Tuning a minibinder against a Uma2 family endonuclease

The target is a Uma2 family endonuclease from Cytophagales.

Target sequence: METLVTSLSDYELERGKPMPSTVHAFIQGNLVYELKDRYRKEFTILPEINLNLPGGRPTVPDLAVYSRFEVDVRHDIIYRTDAPLITIEILSPRQNLQDLIEKTDQYFAAGVQSCWIVIPGLKAIAVYHQPGTYDFFTEASALKDRNLPIELPVSTVFG

Starting binder: MAVPIKIKVDKEDLEEAVEKYDDIVFEAEDDMYSIYYKYKDYYIIMEGKEEEDGVFLFKVYSLDKPIDEEEAKKAVEELFEELGIDDVEIEIE

A model of the two together, with the target as the first chain:
Amino acid sequence: METLVTSLSDYELERGKPMPSTVHAFIQGNLVYELKDRYRKEFTILPEINLNLPGGRPTVPDLAVYSRFEVDVRHDIIYRTDAPLITIEILSPRQNLQDLIEKTDQYFAAGVQSCWIVIPGLKAIAVYHQPGTYDFFTEASALKDRNLPIELPVSTVFG
Amino acid sequence: MAVPIKIKVDKEDLEEAVEKYDDIVFEAEDDMYSIYYKYKDYYIIMEGKEEEDGVFLFKVYSLDKPIDEEEAKKAVEELFEELGIDDVEIEIE
Repeated sequence: METLVTSLSDYELERGKPMPSTVHAFIQGNLVYELKDRYRKEFTILPEINLNLPGGRPTVPDLAVYSRFEVDVRHDIIYRTDAPLITIEILSPRQNLQDLIEKTDQYFAAGVQSCWIVIPGLKAIAVYHQPGTYDFFTEASALKDRNLPIELPVSTVFG
Repeated sequence: MAVPIKIKVDKEDLEEAVEKYDDIVFEAEDDMYSIYYKYKDYYIIMEGKEEEDGVFLFKVYSLDKPIDEEEAKKAVEELFEELGIDDVEIEIE
């Protein structure tokens, strides 16, 4: 009766987000590529990283942007406790936008500087620069993060 | 933050009407419904569930700015006017 639904719910509860969809995966791949292609010398881009930030619950943002550091493949870290500069969340079909917005409050409280929410249905990105306040970028424009020196054409995220 | 609004509307009428608009995002997954649209100069988000046949409980809010109960209800009323749906009941919870 509840076995299959319970399994999917357990997965979602453990990771704090739903299973990815084709659209979600496509956009995530685009973002990883575009950010690394433009900024790999200044920033380290980590998709699907486990965050255990002080004062909050464990989370897994779709992408995290850190100041550049060298990853030591011989000394792995499963849970990062240092806040990224940017968290990026991509809205997926079984996820409420309100839940992602509430997640940004947790990130900001932990010291994250900008929180991006990608909204595929609108082909747009809301870039929160502080709790409750954001800049809104549509496919026709270039995203400009007011807190960090990052810009990219929004169309490259969705195309 | 979000204004709870109960909407009674024929589901097939709603689904048919929103398909005619490229600038109204309508998503349905299981019993979860989302409607995103531009109202005046800002975006309205309606997220909720069908509680029983044709009865939806939506949380209504704006991406751009906070909206109060009166503005949220007006935004929903104007949505259904644009959709051409007259047989709809809209109530703030």

Every structure and binding outcome here is a computed prediction, not a laboratory measurement.

1. Problem: Would skipping the binder mutation E47->Q mean missing a better design? Solution: Yes, predicted binding improves greatly, and the mutation stays. The starting design has no reliable placement on the target, whereas Q47, on strand 4, hydrogen bonds to the backbone of target Q95 and L97. Glutamine sheds glutamate's charge and can donate hydrogen bonds as well as accept them, which probably suits this stretch of backbone.

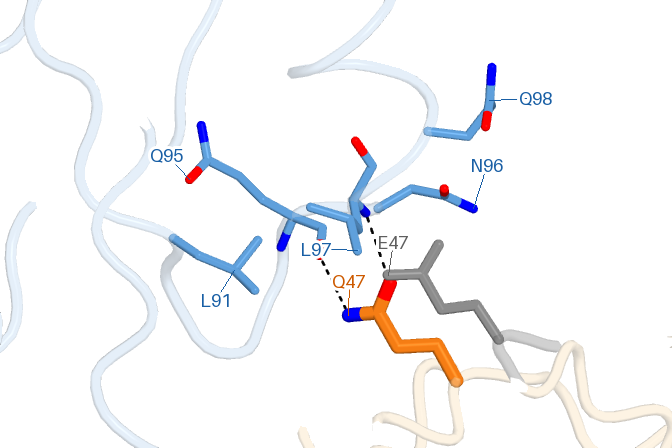
E47->Q, with the old side chain in gray, the new one in orange, and target residues including Q95, N96 and L97 in blue. Here and below, any dashes link polar atoms that lie close in one sampled model; the text counts only contacts that most of the models share.

2. Problem: How does A2->P/D64->N affect the bound state? Solution: It is predicted to stabilise it, so both loop mutations carry forward. Position 2 makes no lasting target contact either way, and N64 rests against target F136 just as D64 did. Next door, binder L63 trades target Y134 for I119 and L122. That shift in hydrophobic packing may help, but neither mutation can be credited alone.

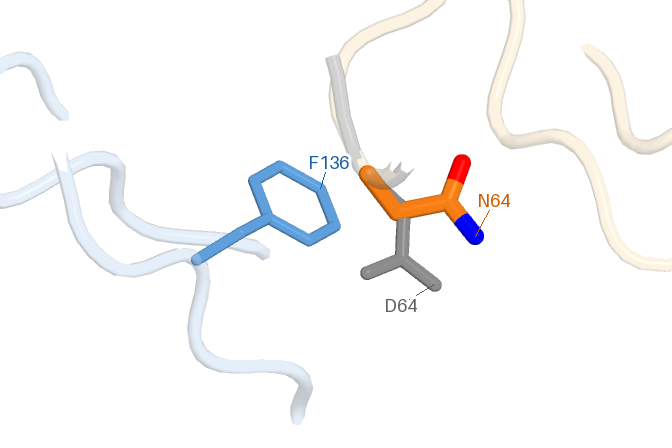
D64->N beside target F136.

3. Problem: After L63->M, how well does the binder bind? Solution: Better, by prediction, making this variant the best design so far. The loop residue keeps its contacts with target I119, L122 and F136 and its backbone hydrogen bond to Y134, and now also reaches L97. Methionine's longer, unbranched side chain seems able to span this hydrophobic patch without disturbing the backbone.

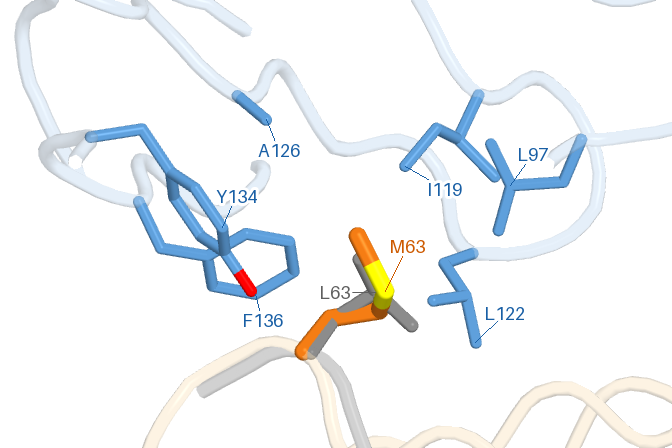
L63->M among target L97, I119, L122, Y134 and F136.

4. Problem: True or false: E29->Y favors binding over the best design so far. Solution: False; predicted binding is about the same, and E29 stays. On strand 2, glutamate lies against target P93 and R94, while tyrosine meets only R94. An aromatic ring appears to offer no advantage beside this target loop.

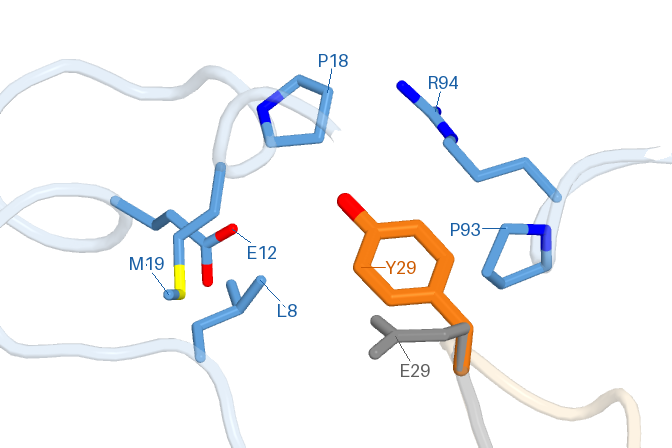
E29->Y near target P93 and R94, with the old binder overlaid on the new pose.

5. Problem: Is D30->G worth making? Solution: Not for binding, where little change is expected, so D30 remains. Glycine removes this loop residue's salt bridge to target R94, but binder E29 forms one instead. The neighbouring acid may be covering for the loss.

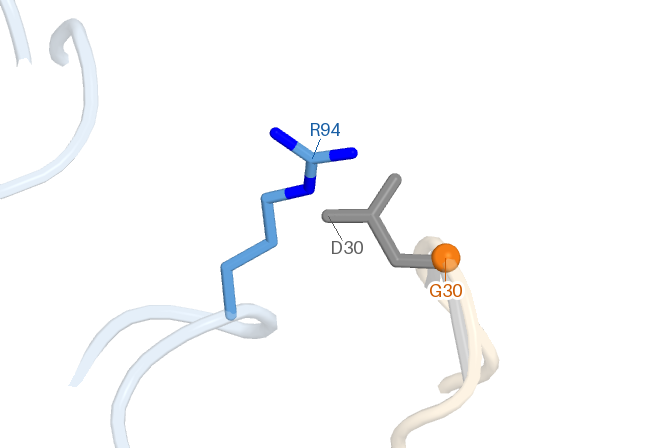
D30->G beside target R94.

6. Problem: What does Y61->W do to the strength of the complex? Solution: Nothing notable in the prediction, and it is not adopted. On strand 5, tyrosine sits against target L97, and the larger tryptophan extends to Q98 and I101 as well. The contacts don't explain why that extra reach brings no benefit.

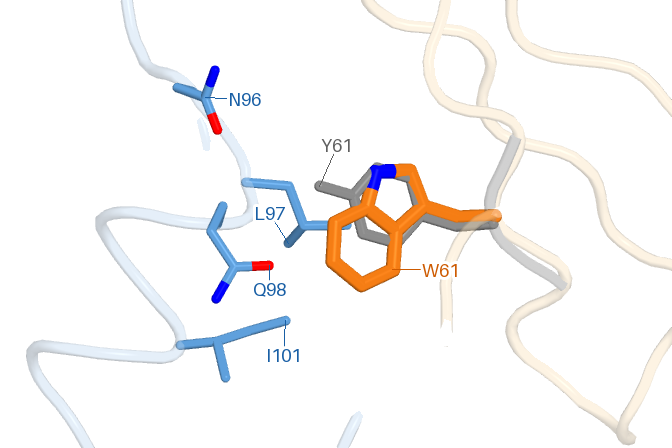
Y61->W with target L97, Q98 and I101.

7. Problem: Would leaving out Y37->F mean missing a better binder? Solution: No, it is predicted to bind about equally well, so Y37 stays. Either ring on strand 3 only grazes target L122, which suggests that the hydroxyl has little to do at the interface.

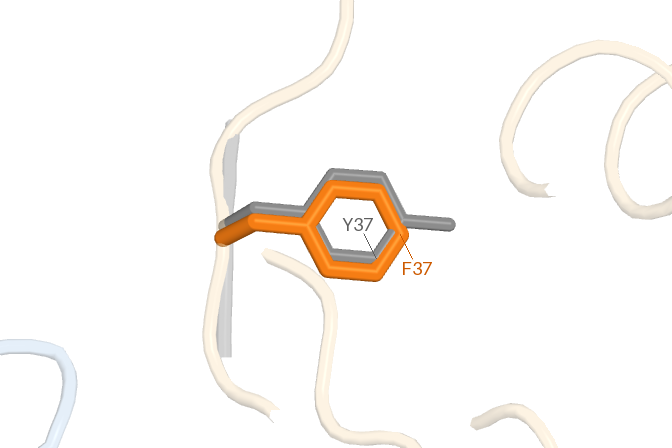
Y37->F, with no target residue near enough to draw.

8. Problem: How would you characterise the impact of E29->Y/Y61->W on the bound state? Solution: Its computed stability is essentially unaltered, and the pair is set aside. Y29 now touches both target P93 and R94, as glutamate does, while W61 again adds Q98 and I101 to its L97 contact. These individually neutral mutations show no sign of cooperating.

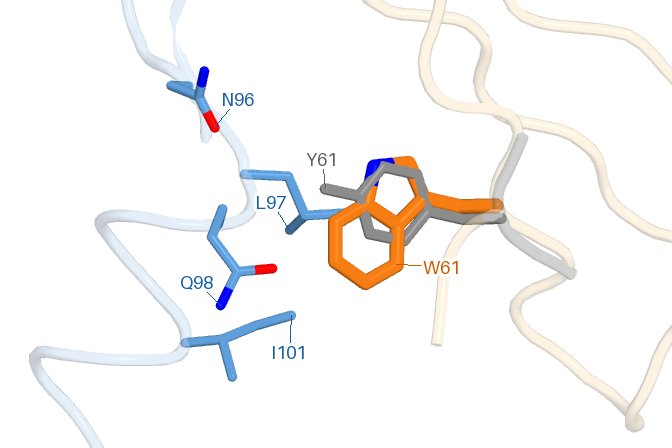
Y61->W in the paired variant, near target L97, Q98 and I101.

9. Problem: How well does the binder bind after K59->R? Solution: Predictions put it about level with the best design so far, which keeps K59. Lysine on strand 5 has no persistent target contact, and arginine merely brushes target N96 and Q98, probably too lightly to matter.

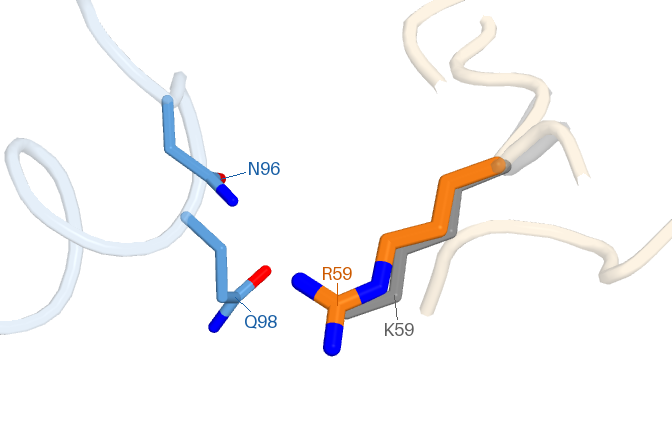
K59->R near target N96 and Q98.

10. Problem: True or false: Y36->R favors binding to the target. Solution: False; predicted binding falls sharply, and the variant is discarded. Y36, on strand 3, covers target I119, G121 and L122. Arginine keeps G121 and L122 but loses I119, and binder M32 also parts from target N96. A flexible, charged side chain is likely a poor substitute for a ring on this nonpolar surface.

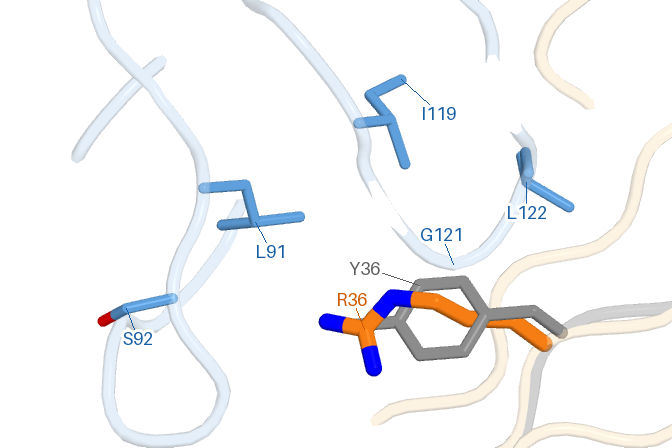
Y36->R with target I119, G121 and L122.

11. Problem: Is Y61->V/M63->V worth a place in the binder? Solution: No, a large drop in binding is predicted. V61 only skims target L97, where tyrosine made solid contact. V63 loses L97 altogether, though it keeps target I119, L122 and F136 and the backbone hydrogen bond to Y134. The short valines probably leave L97 poorly covered, but this variant cannot divide the blame between them.

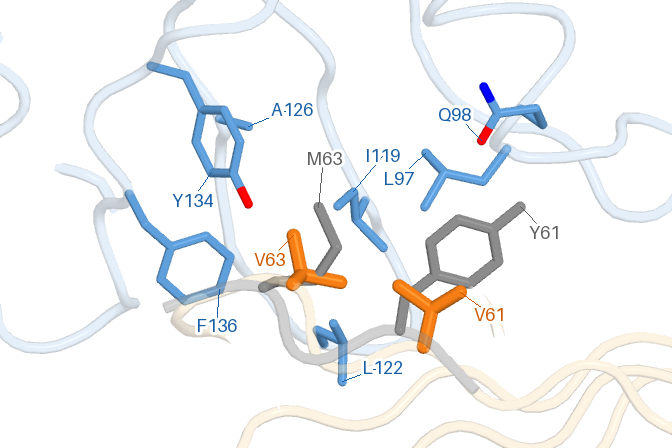
Y61->V/M63->V among target L97, I119, L122, Y134 and F136.

12. Problem: What does I5->F/M32->L do to the strength of the complex? Solution: Its modelled strength hardly moves, and neither mutation is kept. Position 5, on strand 1, has no stable target contact before or after. On strand 3, position 32 swaps target N96 for R94 and Q95. Meanwhile, binder D30 gains packing against target R94, and binder M63 loses target I119. These gains and losses may cancel.

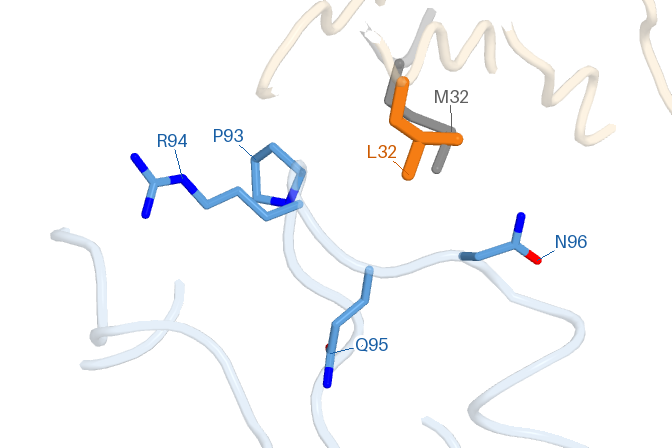
M32->L beside target R94, Q95 and N96.

13. Problem: Would dropping M63->W mean missing a better binder? Solution: No, drop it; predicted binding declines. Tryptophan keeps methionine's packing partners and adds target A126, Y128 and Y134, while binder I45 picks up target L97. However, the backbone hydrogen bond to Y134 disappears. Fitting the bulky ring may displace the loop, at a cost the added packing cannot repay.

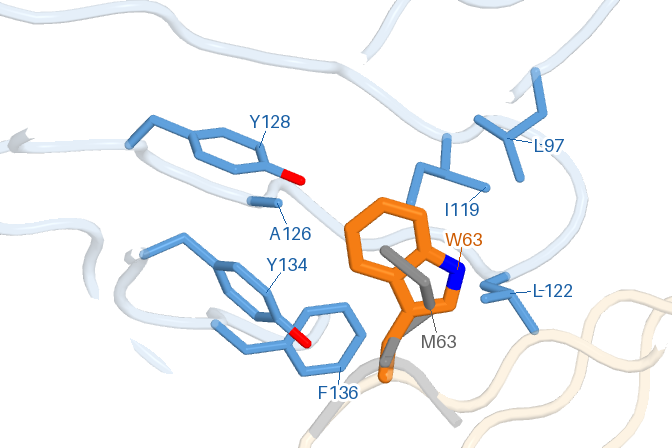
M63->W among target L97, I119, L122, A126, Y128, Y134 and F136.

14. Problem: What impact does V25->I have on the bound state? Solution: It is predicted to be about as stable as before, so V25 stays. The extra carbon on strand 2 turns a glancing touch on target G121 into fuller packing, apparently too small a change to count.

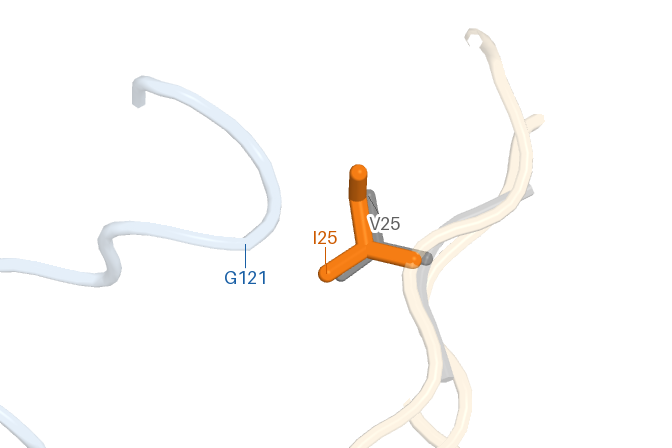
V25->I beside target G121.

15. Problem: After Y36->F, how well does the binder bind? Solution: It is expected to bind about as well as before, and Y36 is retained. Phenylalanine preserves the contacts with target I119, G121 and L122 and adds L91. Set beside the arginine variant, this suggests that the ring matters here and the hydroxyl is dispensable.

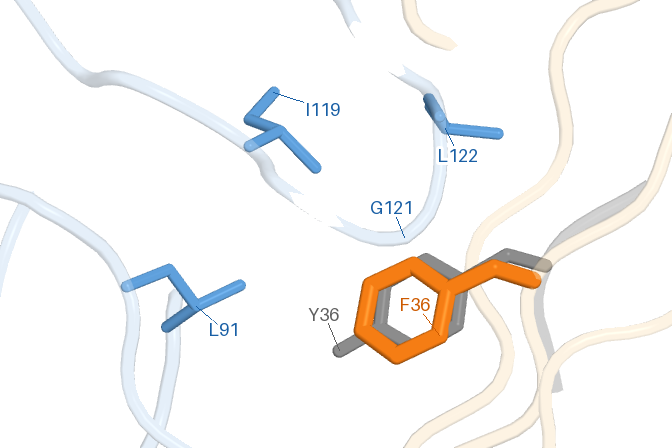
Y36->F with target L91, I119, G121 and L122.

The best design overall is variant 3, which carries A2->P/E47->Q/L63->M/D64->N. It has a confidently modelled interface and is predicted to bind far better than the start.

Final binder: MPVPIKIKVDKEDLEEAVEKYDDIVFEAEDDMYSIYYKYKDYYIIMQGKEEEDGVFLFKVYSMNKPIDEEEAKKAVEELFEELGIDDVEIEIE

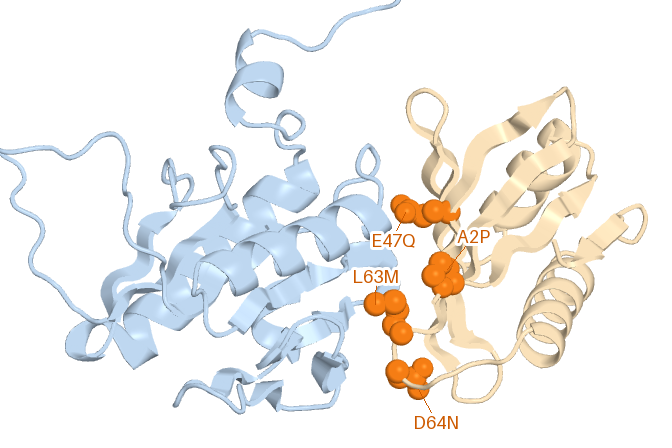
The final complex, with the target in pale blue, the binder in pale orange, and the side chains changed by A2->P/E47->Q/L63->M/D64->N as orange spheres.

What does this target want from a binder? The predictions favor glutamine over glutamate at binder position 47, where it hydrogen bonds to the backbone of target Q95 and L97. They also favor covering the hydrophobic surface formed by target L97, I119, L122 and F136. That calls for an aromatic ring at binder position 36, either tyrosine or phenylalanine, and a flexible methionine at 63, which reaches target L97 while keeping the backbone bond to Y134. Tyrosine and tryptophan serve equally at 61. Binder Y43 and I45 share this surface but are untested, and P2 and N64 are supported only as a pair.

The binder's contacts around target P93 and R94 look more forgiving, with the mutations tried at 29, 30 and 32 making little predicted difference. The predictions argue against arginine at 36, tryptophan at 63, and shortening 61 and 63 together to valine. Touching more of the target is not enough by itself: the favored side chains cover its hydrophobic surface while leaving the backbone hydrogen bonds intact.